Designing a minibinder against heme oxygenase

The target is heme oxygenase from Alphaproteobacteria: MSARCDHAPALRAKLRAATQDHHQSLDTALGRLDLAEREDYVRFLTVQARARAGVETWLARYCPPEWMPPSQAAALERDISDLGHAPLRTTPAFAHGDEGPVAWLGAAWVLAGSSLGNRMMERDLSARAPSGWPMAFLRDSAMPAYFKALRPLLEAIDVNPGAERTATAVFDHFMAEARQQLDKVAA

The starting design is an 86-residue minibinder: GPDPKKQIKLLKKMIKVLKKIRKGYTKELQKEFIKLLEEYIEASGGQDDDALDIMKFFYENPPDDVFYHAGMPILKFMQRTLEALQ

Folding the sequences together gives this model.
Amino acid sequence: MSARCDHAPALRAKLRAATQDHHQSLDTALGRLDLAEREDYVRFLTVQARARAGVETWLARYCPPEWMPPSQAAALERDISDLGHAPLRTTPAFAHGDEGPVAWLGAAWVLAGSSLGNRMMERDLSARAPSGWPMAFLRDSAMPAYFKALRPLLEAIDVNPGAERTATAVFDHFMAEARQQLDKVAA
Amino acid sequence: GPDPKKQIKLLKKMIKVLKKIRKGYTKELQKEFIKLLEEYIEASGGQDDDALDIMKFFYENPPDDVFYHAGMPILKFMQRTLEALQ
Repeated sequence: MSARCDHAPALRAKLRAATQDHHQSLDTALGRLDLAEREDYVRFLTVQARARAGVETWLARYCPPEWMPPSQAAALERDISDLGHAPLRTTPAFAHGDEGPVAWLGAAWVLAGSSLGNRMMERDLSARAPSGWPMAFLRDSAMPAYFKALRPLLEAIDVNPGAERTATAVFDHFMAEARQQLDKVAA
Repeated sequence: GPDPKKQIKLLKKMIKVLKKIRKGYTKELQKEFIKLLEEYIEASGGQDDDALDIMKFFYENPPDDVFYHAGMPILKFMQRTLEALQ
């Protein structure tokens, strides 16, 4: 058993190290979208809605009920509908998570950690987006509270390759959706 | 009052440091960025509400998490602020 050694980094730091390149690639891809432009904002929200749906379904099977992150599906659906787009009919399943007892932490961490960036995006859009821009997803306060509650658990666990692999797989899942939306822009 | 020339100089430095942090986080780069942010807030005369909110964000969350999870939005904020001041 990996004890809490003086020099062993916590799972929180290991998750960041394992996913740094994946996260930077996703940031670069989504960074091509101007969220103050209606069609780009719909593309961004669609990536979020489509990718998160499968991860939430997977978490419902593997996450302890008391640690289930709040769903953001309703907020995303509302925003997409308010922008004049039809609800998503199907979403891709997420099946590449690891089945070990704490591997769900990797997935929960990816979903919850993005909430730190949403506050900054919300402030940017409030200053420069068209009047009445729907921001239920970016304004969600439940996921930031969940992320703060998750941090002590991530700091108590030192080594978990299953959580690291699962976090990487979640980023790949988001990136697959981002590529689909960006391919439509390039055409 | 605000010193726009100093704000511009500090924003350029902060953007460079943030780009380095996004390639490889270190505690040394974090210290440099936070110091620059403090100097920028002073140069803004405390009138840049976005900078004040970013500082509060670093106070309320572990800075390494802020850089990792919110680095891109913060970078975009700083780039837009720089454009507005130039």

All structures and outcomes here are computational predictions, judged at the binding interface, rather than measurements.

Mutant 1. Problem: Are the binder mutations E60M and V66K likely to reinforce the interaction with the target? Solution: No, they are predicted to undermine it severely. E60, on helix 3, forms a salt bridge with target R119, while V66, on helix 4, grazes target L116. The mutant cannot be placed reliably on the target, so lost charge pairing is only a possible cause. The starting design remains the running best.

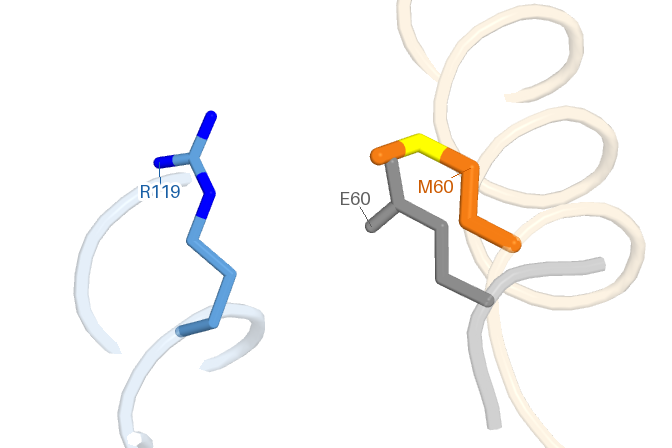
E60M beside target R119, with the old side chain gray, the new one orange and the target blue. Only one of the repeated predictions is pictured each time, with dashes for its possible hydrogen bonds; some don't hold up in repeat predictions, and the text doesn't count them.

Mutant 2. Problem: Does the D50A, I54L variant improve on the running best? Solution: Yes, it is a predicted improvement, and both mutations carry forward. On helix 3, A50 gives up a salt bridge with target R123, while L54 rests against target M120 as isoleucine did. The contacts do not explain the gain, but that bridge appears dispensable.

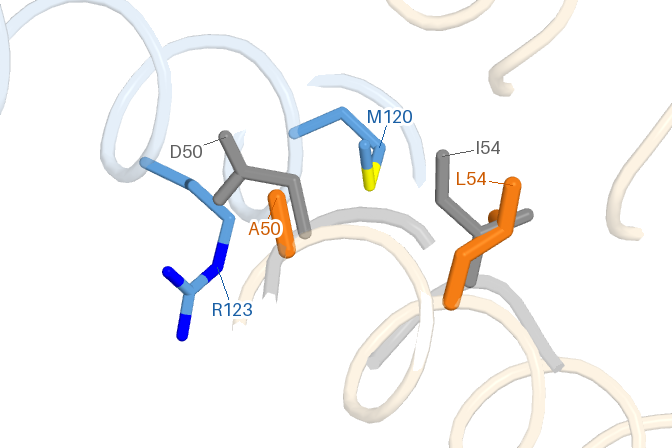
I54L and D50A with target M120 and R123.

Mutant 3. Problem: With E60L and Y68L, would the complex be more or less stable? Solution: Less stable, by prediction. L60 loses the bridge to target R119. On helix 4, L68 still lies against target R16, H23 and W109 but lacks tyrosine's hydrogen bonds to target T19. Binder D65 also loses its bridge to target R16. Either mutation could be responsible.

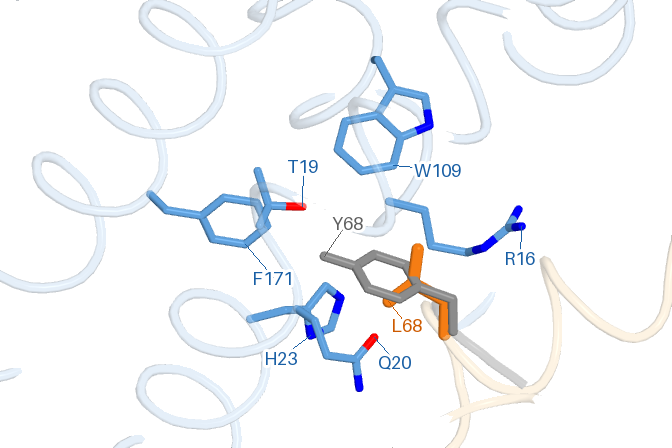
Y68L among target R16, T19, H23 and W109.

Mutant 4. Problem: Are D53E and H69F likely to strengthen the interaction? Solution: No, predicted binding is about unchanged, so neither is kept. E53, on helix 3, preserves the salt bridge to target R123. On helix 4, F69 still meets target W109, G113 and L116, but loses histidine's contact with target F147 and its hydrogen bond to the G113 backbone. Another flat ring seems an acceptable substitute.

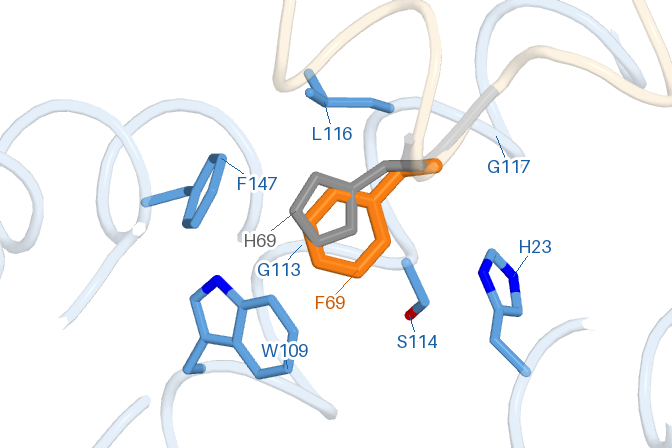
H69F among target W109, G113, L116 and F147.

Mutant 5. Problem: Is the A50W, D64Q variant a better binder than the running best? Solution: No, it is predicted to be on par and is set aside. The bulky W50 only brushes target M120 and R123. On helix 4, Q64 trades salt bridges with target R12 and R16 for a hydrogen bond to R16, which may partly compensate for the missing charge.

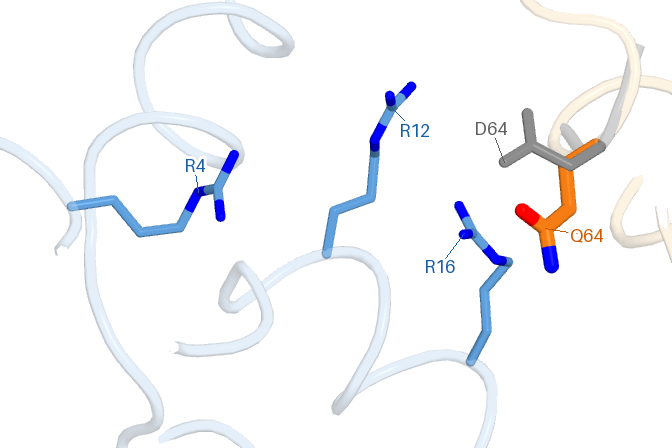
D64Q with target R4, R12 and R16.

Mutant 6. Problem: Would D65N and A70D make the complex more or less stable? Solution: Far less stable in the model. N65 gives up helix 4 salt bridges with target R12 and R16. D70 gains a hydrogen bond to the backbone of target G117, but brings a charge against the greasy target L116. Shielding a carboxylate from water is usually costly, so both mutations may hurt.

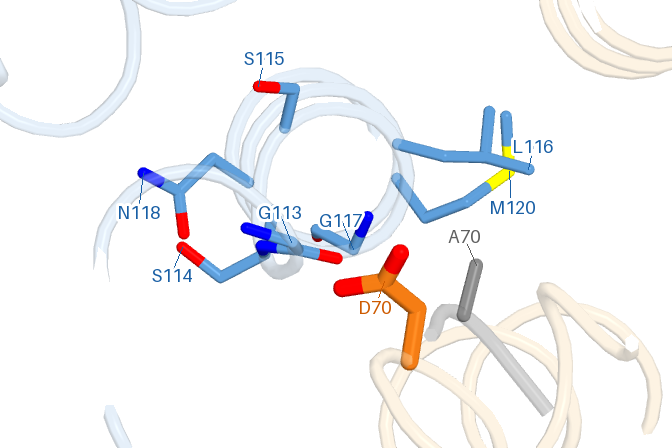
A70D beside target L116, G117 and M120.

Mutant 7. Problem: Should A70T and F77S be expected to reinforce binding? Solution: No, they are expected to weaken it. T70 presses against target L116 and G117, which alanine only skimmed, and farther along helix 4, S77 loses phenylalanine's contact with target D124. Crowding at the first position and lost packing at the second are both plausible.

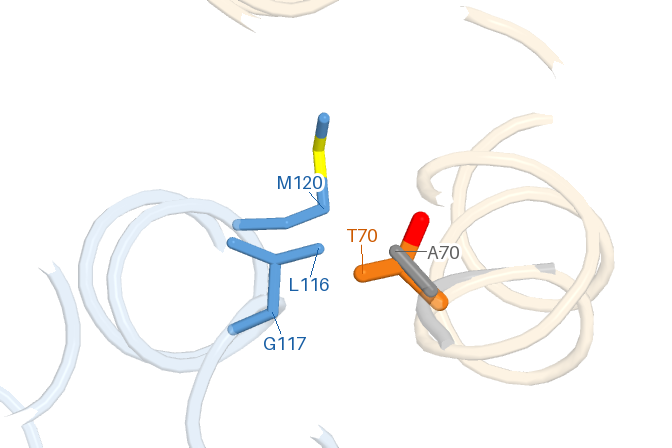
A70T with target L116, G117 and M120.

Mutant 8. Problem: Is the P63Y, D64Y variant an advance on the running best? Solution: No, it is a predicted step backward. At the start of helix 4, Y63 hardly reaches target D6, and Y64 replaces the salt bridges to target R12 and R16 with glancing contact. Binder D65 loses its R16 bridge too. These large rings seem a poor exchange for charge pairing.

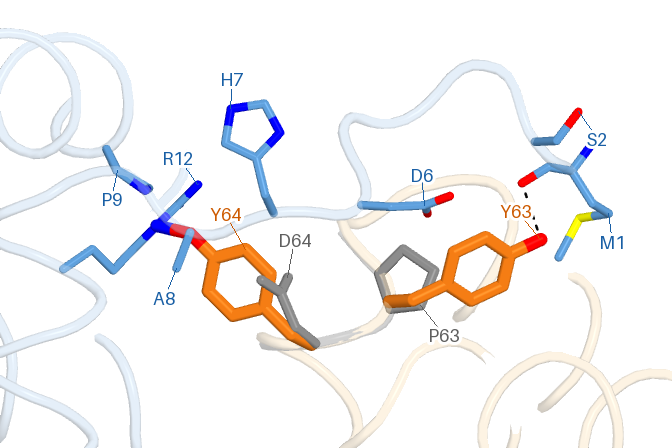
D64Y and P63Y near target D6 and R12.

Mutant 9. Problem: If R22Y and N61S went into the binder, would the complex gain or lose stability? Solution: It is modelled as about equally stable, and neither is kept. On helix 1, Y22 swaps a salt bridge with target D27 for a hydrogen bond and adds contact with target Q24. In the loop, S61 grazes target L116 as asparagine did. Losses elsewhere, including binder D53's bridge to target R123, may offset any gain.

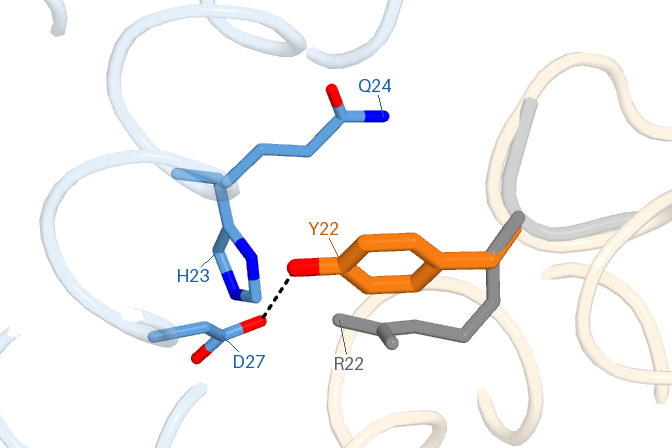
R22Y with target H23, Q24 and D27.

Mutant 10. Problem: Are D65I and H69R likely to reinforce the interaction? Solution: No, the prediction is much weaker binding. I65 keeps its packing against target R12 and F147 but cannot form salt bridges. R69 hydrogen bonds to the target backbone at W109 and V110, yet loses the ring's packing against target W109 and F147. Both mutations also make the binder more positive, which probably suits this arginine-rich surface poorly.

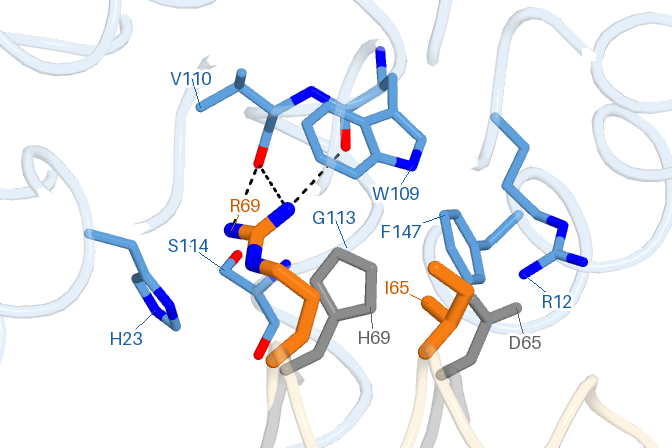
H69R and D65I among target R12, W109, V110 and F147.

Mutant 11. Problem: Does the F57M, F77R variant improve on the running best? Solution: Yes, predicted binding improves, and both mutations carry forward. On helix 3, M57 covers target L116, R119 and M120 as phenylalanine did. R77 keeps the contact with target D124, adds a salt bridge to it and reaches target M120, despite the like charge of target R128 nearby. The new bridge is an appealing explanation, but flexible methionine may also fit better.

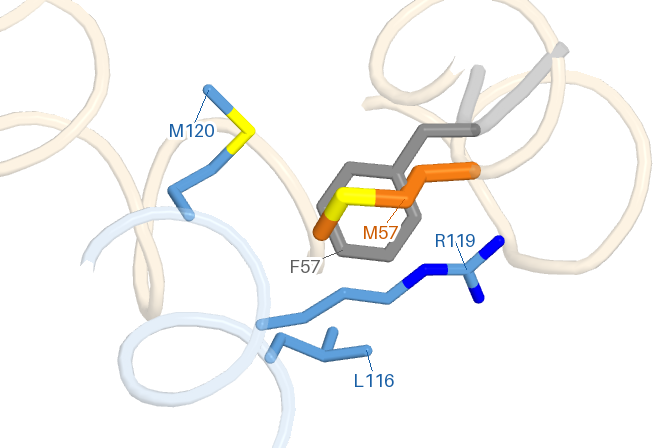
F57M against target L116, R119 and M120.

Mutant 12. Problem: With D49K and H69L, would the complex be more or less stable? Solution: Less stable, as computed. On helix 3, K49 puts a positive charge against target R123, which aspartate only brushed. L69 keeps contact with target G113, L116 and F147, but loses target W109 and the hydrogen bond to G113. Repulsion and the missing ring could each contribute.

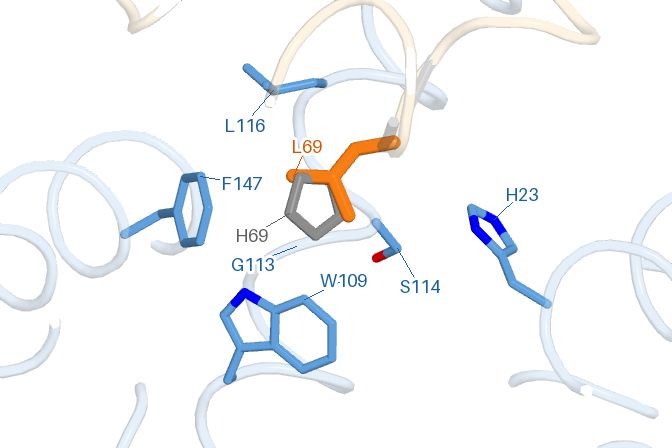
H69L among target W109, G113, L116 and F147.

Mutant 13. Problem: Are H69N and A70S likely to strengthen binding? Solution: No, they are predicted to undermine it. N69 is polar like histidine, but loses the packing against target W109 and F147 and the hydrogen bond to target G113. S70 exchanges alanine's packing against target L116 for hydrogen bonds to the target backbone at L116 and G117. The new bonds apparently cannot repay the losses.

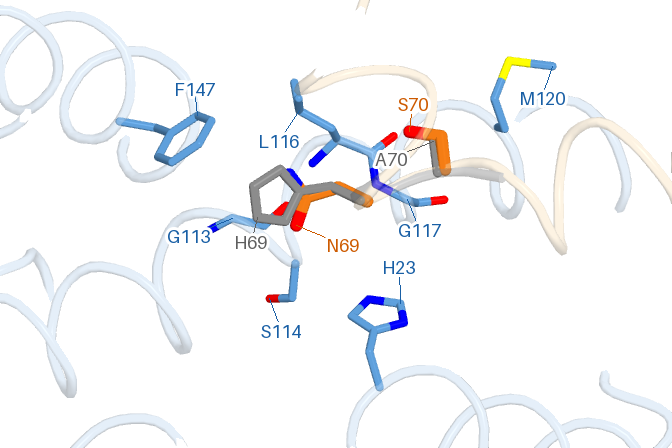
H69N and A70S with target G113, L116, G117 and F147.

Mutant 14. Problem: Is the A50S, R80Y variant better than the running best? Solution: No, predicted binding is level, so neither is kept. S50 stays as marginal as alanine. On helix 4, Y80 loses the salt bridge to target D124, but replaces the like-charge approach to target R128 with a hydrogen bond. The two effects may cancel.

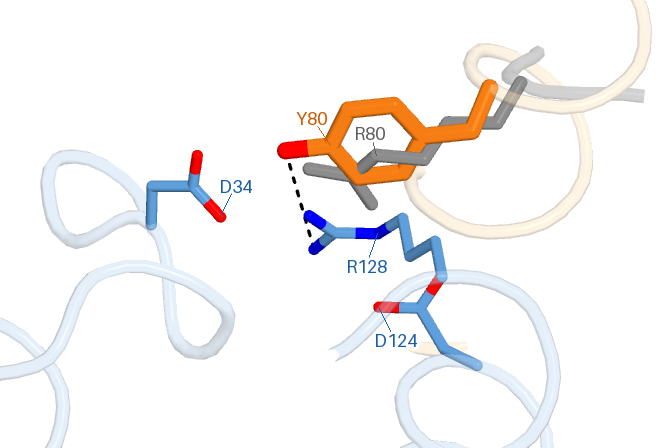
R80Y with target D34, D124 and R128.

Mutant 15. Problem: Would L54F and D64N raise or lower the stability of the complex? Solution: They are predicted to lower it. F54 meets target M120 as leucine did. N64 still touches target R16 but loses the salt bridges to it and to target R12. Unlike the longer glutamine of mutant 5, it makes no replacement hydrogen bond, which may matter, although F54 could share the blame.

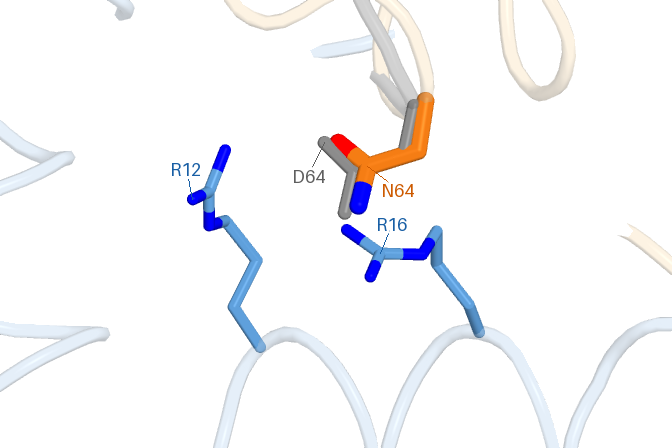
D64N beside target R12 and R16.

Mutant 16. Problem: Are Y68W and I74M likely to reinforce the interaction? Solution: No, the model leaves it much as it is, and the running best stands. W68 spreads onto target Q20 and F171, trading hydrogen bonds with target T19 for one with Q20. Also on helix 4, M74 retains isoleucine's contact with target M120. Binder D53, L54 and N61 lose some packing, perhaps offsetting the larger ring's reach.

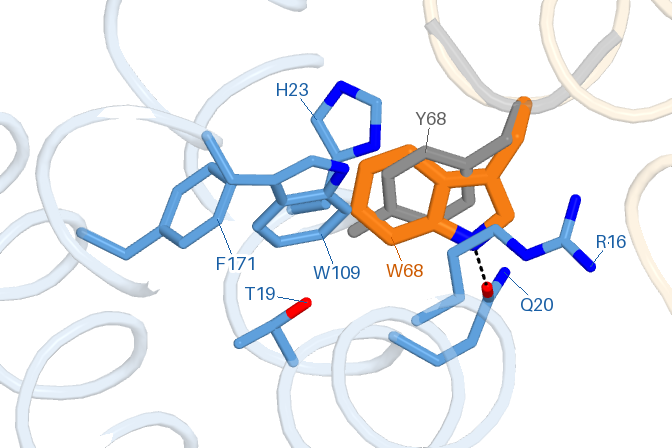
Y68W among target T19, Q20, H23, W109 and F171.

Mutant 17. Problem: Is the R22L, M57Y variant an improvement over the running best? Solution: No, it is a computed step backward. Where R22 now makes only slight contact, L22 forms backbone hydrogen bonds with target Q20 and Q24. Y57 keeps methionine's packing partners and hydrogen bonds to the backbone of target L116. However, binder D53 loses target R119 and binder L54 loses target M120, so tyrosine may be disturbing its neighbors.

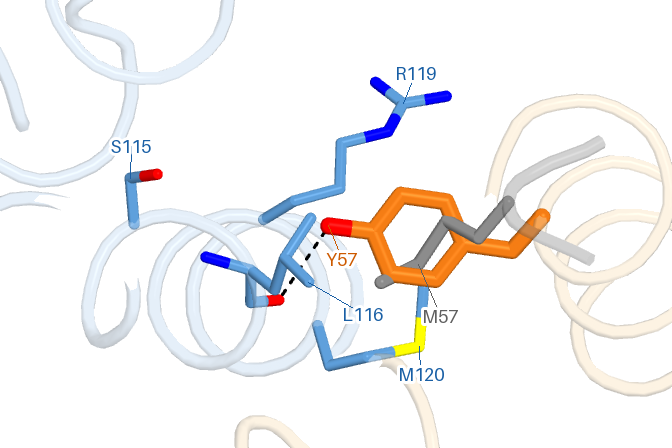
M57Y with target S115, L116, R119 and M120.

Mutant 18. Problem: With K56Q and N61A, would the complex be more or less stable? Solution: About equally stable by prediction, so neither is kept. On helix 3, Q56 skims target R119 just as lysine did. A61 loses the loop's hydrogen bond to target R151 and most of its contact with target L116, suggesting that these add little.

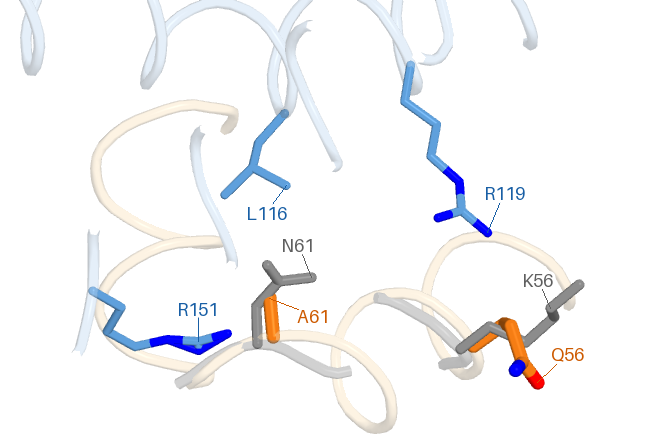
N61A and K56Q near target L116, R119 and R151.

The overall best is mutant 11, which carries D50A, I54L, F57M and F77R. Its interface is modelled with confidence, and it is predicted to bind far better than the starting design.

Its sequence is: GPDPKKQIKLLKKMIKVLKKIRKGYTKELQKEFIKLLEEYIEASGGQDDAALDLMKMFYENPPDDVFYHAGMPILKRMQRTLEALQ

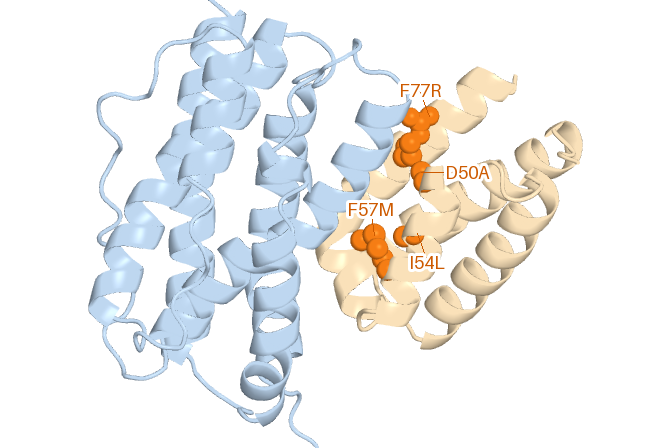
The whole final complex, with the target pale blue, the binder pale orange and side chains that differ from the start as orange spheres.

What does this target want from a binder? Because the mutations come in pairs, preferences at single positions are inferences. On helix 4, the predictions favor acidic residues at 64 and 65, facing target R12 and R16, although glutamine appears tolerable at 64. They favor rings against target W109, with tyrosine or tryptophan at binder position 68 and histidine or phenylalanine at 69, followed by a small alanine at 70.

Around target L116 and M120, the favored design places nonpolar side chains: L54, M57, P73 and I74. Charge pairs flank this patch, with binder E60 meeting target R119 and binder R77 meeting target D124. Binder positions 50, 56, 61 and 80 appear more forgiving.

The predictions argue against removing the acids at binder positions 60 and 65, giving up the rings at 68 and 69, putting larger or polar residues at 70, and adding positive charge near target arginines without an acidic partner. Extra hydrogen bonds alone do not ensure better predicted binding.